User: Which surface of the ABM domain-containing protein from the Terrabacteria group does this nanobody cover?

Target: MAIAIIADVPGQTKEGYEQTIRLLGDALKEAHGFIMHFSYPVEGGWHVVEVWESSRDAAEWFARHVHPNLPPDIKPERHVQELHTLIRR

Starting nanobody: QVQLQESGGGLVQAGGSLRLSCAASGGSFIPPAMGWFRQAPGKEREFVAASYALFGKIYYADSVRGRFTISRDNAKNTVYLEMNSLKPEDTAVYYCAAARGRIRSVTLAEEYDFWGQGTQVTVSS

Predicted structure:
Amino acid sequence: MAIAIIADVPGQTKEGYEQTIRLLGDALKEAHGFIMHFSYPVEGGWHVVEVWESSRDAAEWFARHVHPNLPPDIKPERHVQELHTLIRR
Amino acid sequence: QVQLQESGGGLVQAGGSLRLSCAASGGSFIPPAMGWFRQAPGKEREFVAASYALFGKIYYADSVRGRFTISRDNAKNTVYLEMNSLKPEDTAVYYCAAARGRIRSVTLAEEYDFWGQGTQVTVSS
């Protein structure tokens, strides 16, 4: 069942987000179960939304590529939402 | 095995500038954290600055904040330390360090897995 990852990243900046995407973006596009990623700034941080084929696929990506690289004071607040409907081009 | 090679040390007058480089090679991964420590004779090795590969996080010791700038080139797997407004107190051997994985504190030398041989910086008055 497809899911959304909804993440709030307190303390993240535009520059920090862009550095992350430059390094991980190509690998993310090739990740098993990856569907889409988008983001935008919020007060005091950055908001990220991803859509994945399963919560397991999203969790495996995060554990392999994101969690080991987290600075001590960057603590993403991630939520999993099961999707009822997904329409894409 | 990651190997670190520092360069750019030397002798400079107080108020001067130096730029240190540290290239990482021999590994199949990008270290999450890379940074600089320094050690003056008879003192413990102390934290100077660190830069993360992701999230744009940069950390400085209070003693160098505003004078030193760390930057990182992930494509070359290299970290730089631009040192400005140098003081005699900055005289030390500067060591590049890198972490294999997640660390709890950037200032603790024991959290870093790989170390360079060091480069001498001498600031004369």

Advisor: It covers two helical stretches of the target, Q19 to L24 and V66 to N69, and the loop from L70 to I74, mostly using CDR2. Numbering is sequential along each chain, with no antibody scheme. All structures and binding effects here are computed, not measured.

User: What's the predicted outcome of the binder mutation L54R?

Advisor: A large reduction. In CDR2, L54 rests against the target's T20, L23, L24 and N69, whereas arginine yields no reliable pose. A long, charged side chain probably suits this largely nonpolar patch poorly.

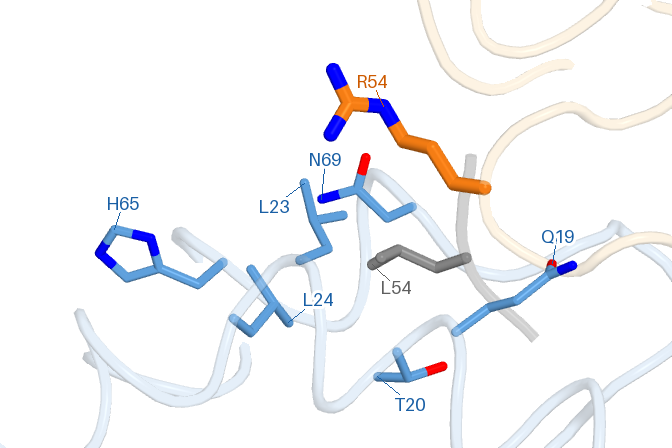
L54R near target T20, L23, L24 and N69, with the old side chain gray, the new one orange and target residues blue. These views use one predicted model apiece and draw its polar contacts as dashes; the text counts only contacts that most of the models share.

User: Could L54P give a tighter hold?

Advisor: No, a much looser one is predicted, again without a dependable pose. Proline is nonpolar, but probably lacks leucine's reach and constrains the loop.

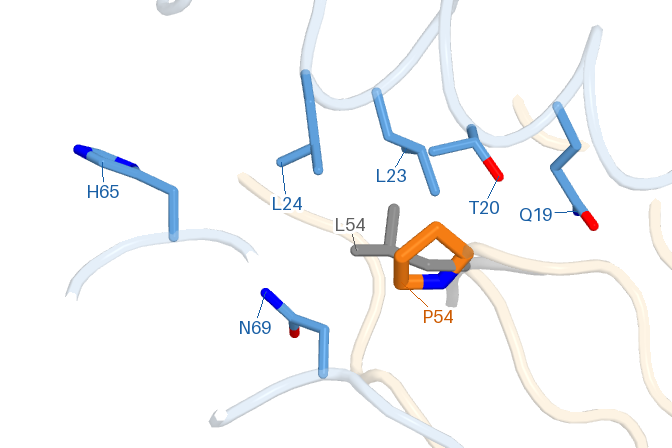
L54P near target T20, L23, L24 and N69.

User: Would the F55H variant lose grip?

Advisor: No, its predicted grip tightens, making it the best design so far. This CDR2 phenylalanine lies against target V66, L70, P71 and I74. Histidine keeps the last two and the backbone hydrogen bond to T20, adds contact with G11 and Q12, and hydrogen-bonds to P10's backbone. Its polar ring seems to suit that exposed backbone.

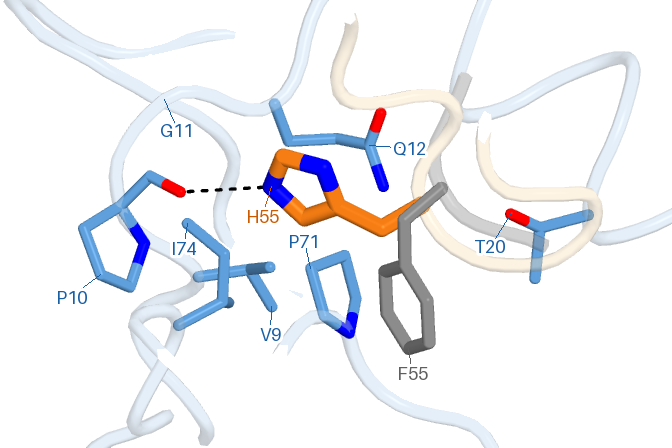
F55H near target P10, G11, Q12, P71 and I74.

User: Is R100K affinity-enhancing, affinity-reducing or neutral?

Advisor: Neutral in the prediction, so R100 stays. Both side chains are positive, and neither steadily touches the target from this CDR3 position.

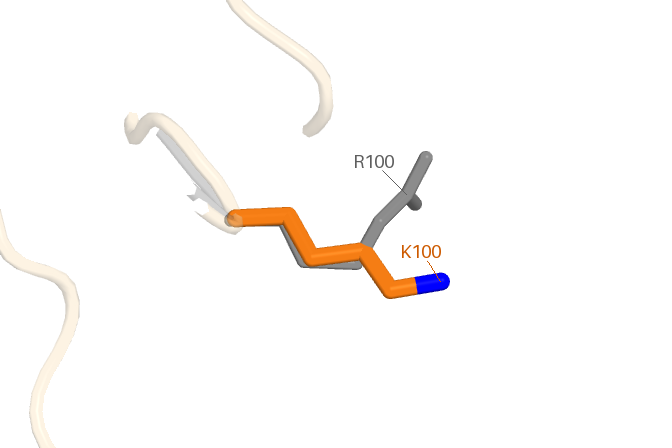
R100K, with no target residue close enough to draw.

User: Does V106F compromise binding?

Advisor: Yes, severely, as modelled. Neither residue at this CDR3 position has a steady target contact in this comparison, but the binder's K57 loses its packing against target D73 and I74. The added bulk may act indirectly.

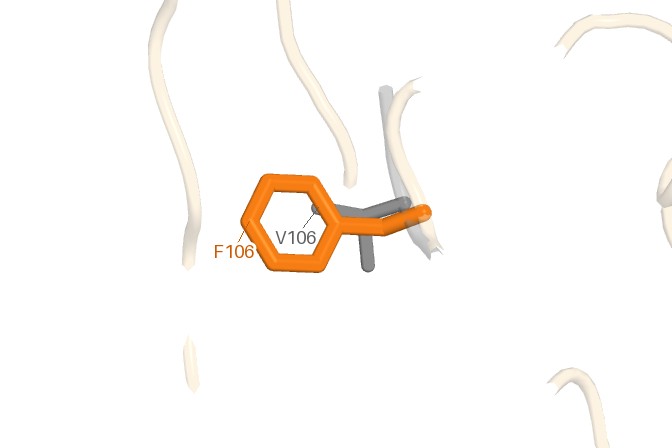
V106F, with no target residue close enough to draw.

User: Would Y59P bind any differently?

Advisor: Yes, it is predicted to bind far more weakly. Y59, in CDR2, touches target P71 and hydrogen-bonds to D73, while proline leaves the pose uncertain. Losing the ring and hydroxyl may matter, as may backbone strain.

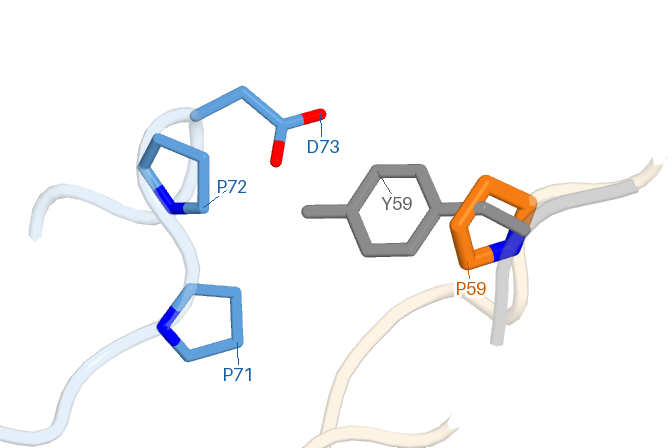
Y59P laid onto the earlier design's pose, near target P71, P72 and D73.

User: What's the outcome of Y52H?

Advisor: A predicted reduction. Y52, also in CDR2, covers target L70, P71 and P72. Histidine gains a hydrogen bond to N69's backbone but loses P72, suggesting that the larger ring's coverage is worth more.

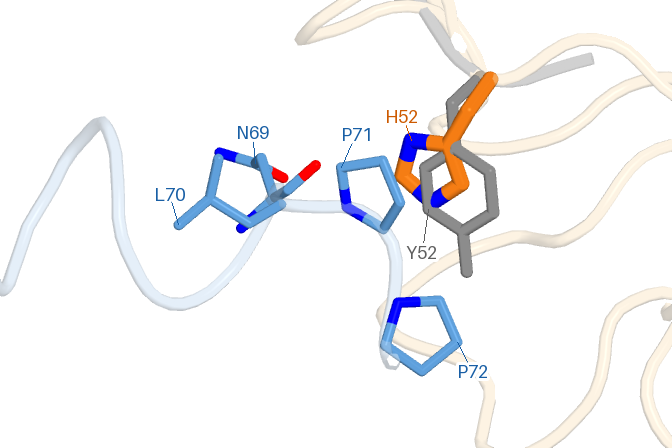
Y52H near target N69, L70, P71 and P72.

User: Could H55Y tighten the hold?

Advisor: No, the modelled hold is much looser. Tyrosine meets target L70, P71 and I74 but gives up histidine's contacts with P10, G11 and Q12. It may be too large to sit as histidine does.

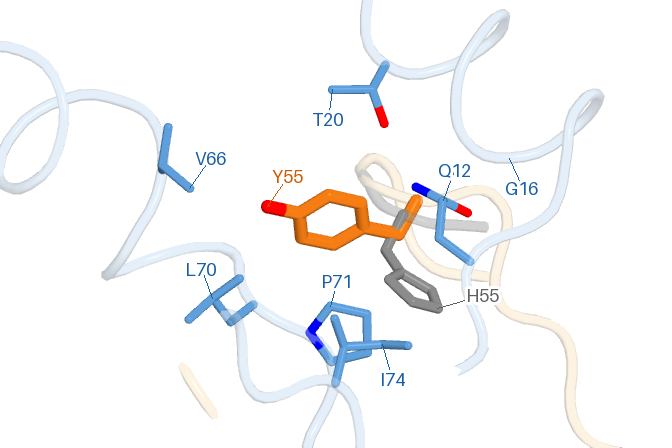
H55Y near target Q12, T20, L70, P71 and I74.

User: Would G56S loosen the grip?

Advisor: Yes, sharply, in the prediction. This CDR2 glycine only grazes target G16 and Q19. Serine adds hydrogen bonds with G11 and Q12 and touches T13, but the binder's L54 loses V66 and H55 loses its bond to T20. The loop apparently shifts at a net cost.

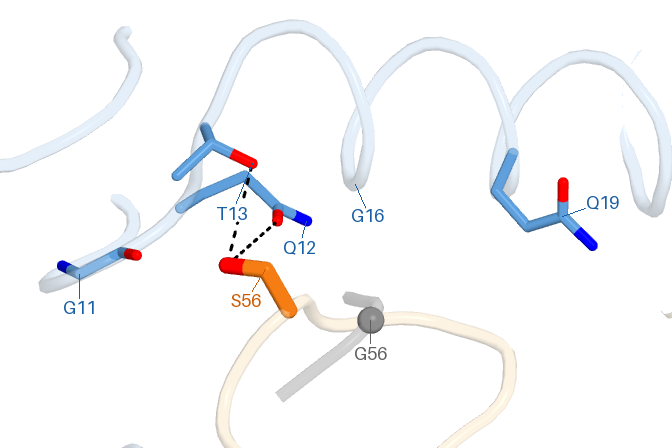
G56S near target G11, Q12, T13, G16 and Q19.

User: How would you classify P32S with L54N?

Advisor: Strongly affinity-reducing, as computed, with no trustworthy pose. P32, in CDR1, normally touches target N69, and L54 covers the nonpolar patch. Losing leucine fits the earlier results, but the two mutations' effects can't be separated.

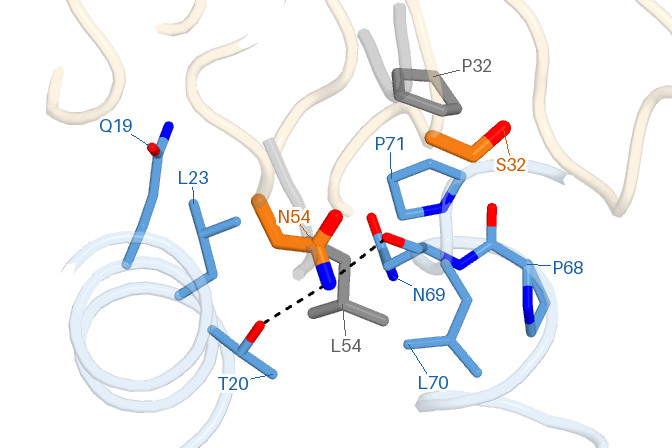
P32S and L54N near target T20, L23, P68 and N69.

User: Does H55F with R102Y compromise binding?

Advisor: No, it roughly matches the best design so far in predicted binding, and isn't kept. Phenylalanine trades target P10, G11 and Q12 for N69 and L70. In CDR3, tyrosine replaces arginine's hydrogen bond to H67's backbone with packing on H67 and L70 and a backbone bond to P68. Gains and losses may cancel.

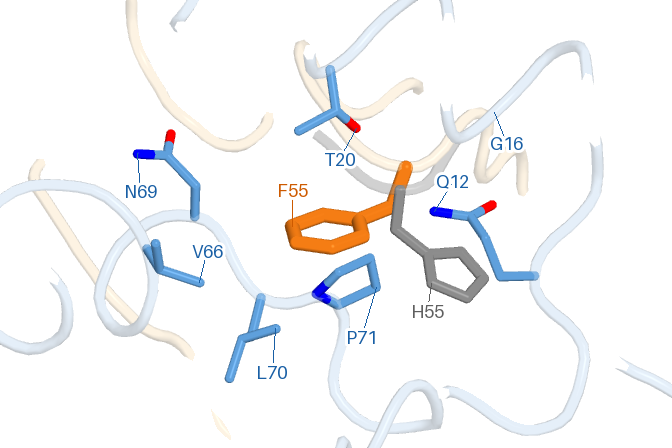
H55F, one of the paired mutations, near target T20, N69, L70 and P71.

User: Would A99P with L108S bind any differently?

Advisor: Yes, more strongly by prediction, and this becomes the best design so far. Neither CDR3 position steadily touches the target before or after, so contacts don't explain the gain, and neither mutation can be credited alone.

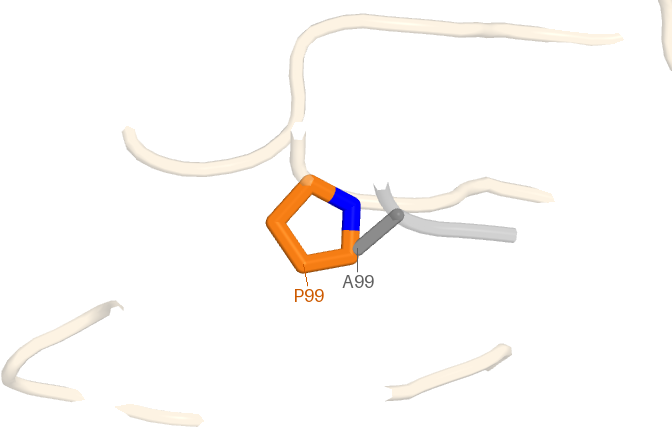
A99P, with no target residue close enough to draw.

User: What's the outcome of I30N with H55F?

Advisor: A reduction in predicted binding. Position 30, in CDR1, has no steady contact either way. Phenylalanine picks up target V66 and L70 but forfeits histidine's hydrogen bonds to the P10 and Q12 backbone, a plausible cause that this pair doesn't isolate.

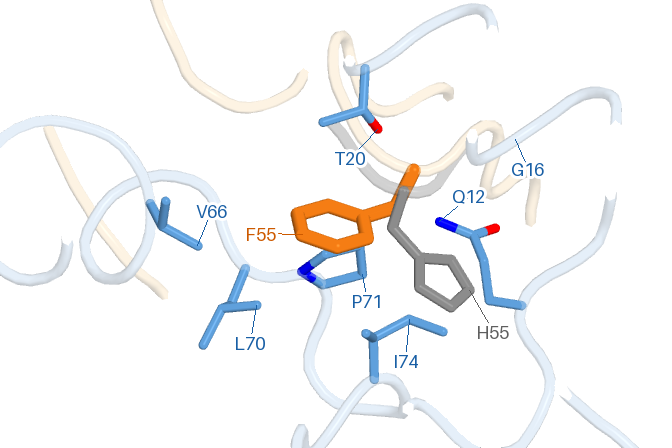
H55F, one of the paired mutations, near target Q12, V66, L70 and I74.

User: Could Y52D with L54G give a tighter hold?

Advisor: No, a far looser one is expected, and no convincing pose emerges. Together they remove the ring covering target N69 to P72 and the leucine against L23, L24 and V66. Either loss could contribute.

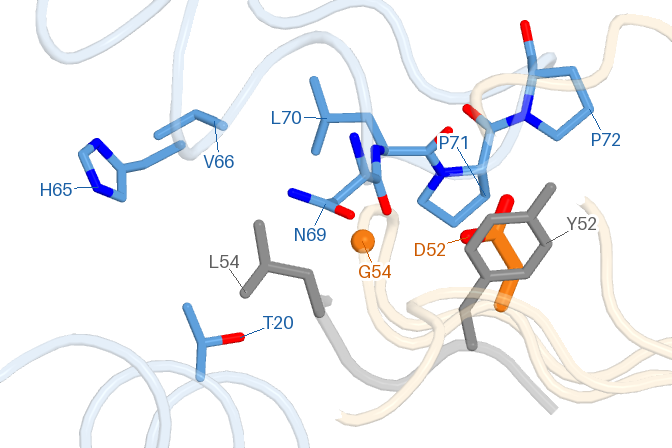
Y52D and L54G laid onto the earlier design's pose, near target T20, V66 and N69 to P72.

User: Would H55F alone lose grip?

Advisor: Yes, its predicted grip loosens. The bonds to target P10 and Q12 again give way to nonpolar contact with V66 and L70. This step shows that H55F suffices for a loss without I30N, and hints that R102Y compensates for it in the earlier pair.

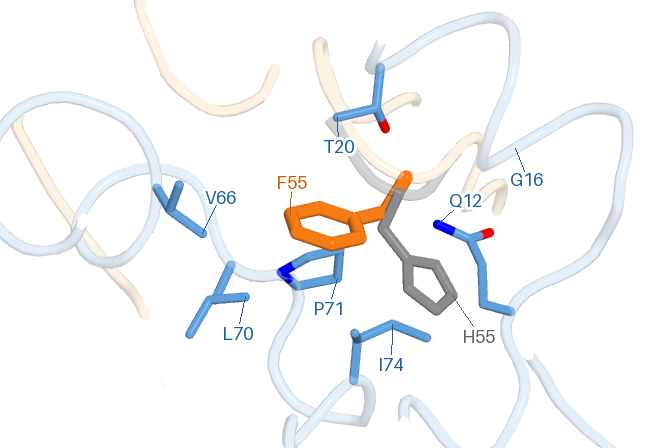
H55F near target Q12, V66, L70, P71 and I74.

User: How would you classify I103P?

Advisor: Strongly affinity-reducing in the model. Both residues merely brush target P72, yet the binder's R102 loses packing on H67, V106 on P72 and Y52 on N69. Proline may reshape CDR3 and displace its neighbours.

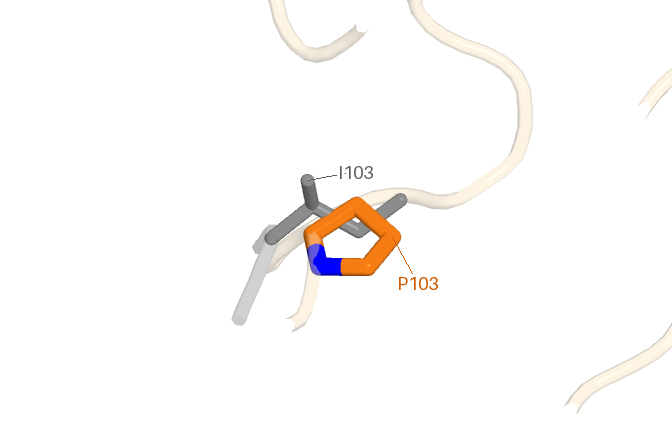
I103P, with the old binder laid onto the new pose and no target residue close enough to draw.

User: Does P32N compromise binding?

Advisor: No, it's a predicted improvement and becomes the best design so far. Asparagine keeps proline's contact with target N69 and adds a hydrogen bond to that residue's backbone, which probably helps anchor CDR1. The binder's L54 also gains contact with L70.

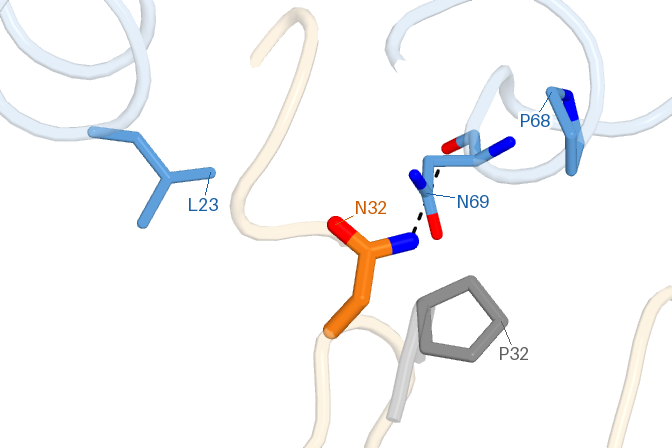
P32N near target L23, P68 and N69.

User: Would A53G bind any differently?

Advisor: Yes, far more weakly as predicted, with no well-defined pose. A53 hydrogen-bonds to target Q19 through its backbone. Glycine could do that too, so added CDR2 flexibility is a possible explanation.

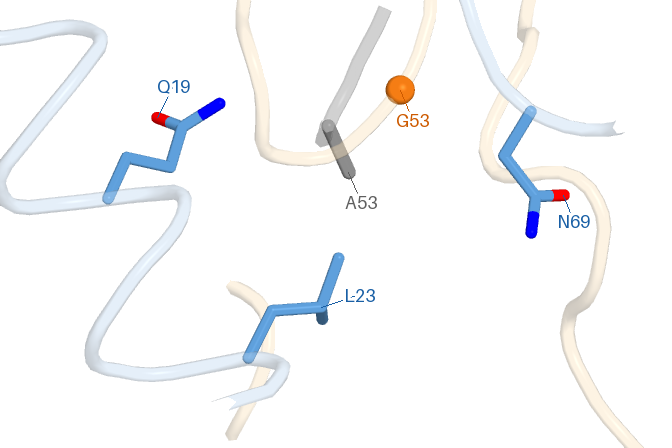
A53G laid onto the earlier design's pose, near target Q19, L23 and N69.

User: Which design is best overall?

Advisor: The one carrying P32N, F55H, A99P and L108S. It has a confidently modelled interface and is predicted to bind far better than the start.

Final nanobody: QVQLQESGGGLVQAGGSLRLSCAASGGSFIPNAMGWFRQAPGKEREFVAASYALHGKIYYADSVRGRFTISRDNAKNTVYLEMNSLKPEDTAVYYCAAPRGRIRSVTSAEEYDFWGQGTQVTVSS

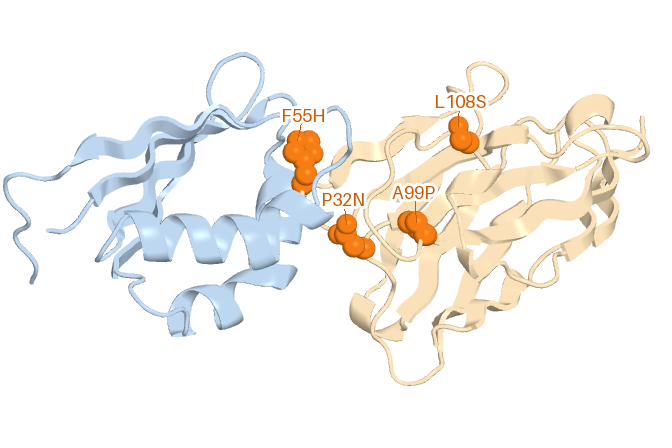
The whole final complex, with the target pale blue, the binder pale orange and side chains that differ from the start as orange spheres.

User: What does this target want from a binder?

Advisor: The predictions favor an interface carried by CDR2, with leucine at binder position 54 against the target's T20, L24, V66 and L70, and tyrosine's broad ring at 52 across N69 to P72. Binder Y59 and K57 meet target D73 with a hydrogen bond and a salt bridge, though K57 itself is untested.

They also favor polar side chains that reach the target's backbone: histidine at 55 for P10 and asparagine at 32 for N69. R102 bonds to the backbone of H67 and L70, although tyrosine may also serve there. P99 and S108 help as a pair, for unclear reasons.

The predictions argue against replacing L54 with charged or short residues, putting larger rings at 55 or bulk at 106, and placing proline at 59 or 103. They favor keeping A53 and G56, probably to preserve CDR2's shape, since a new hydrogen bond can come at the cost of better contacts nearby.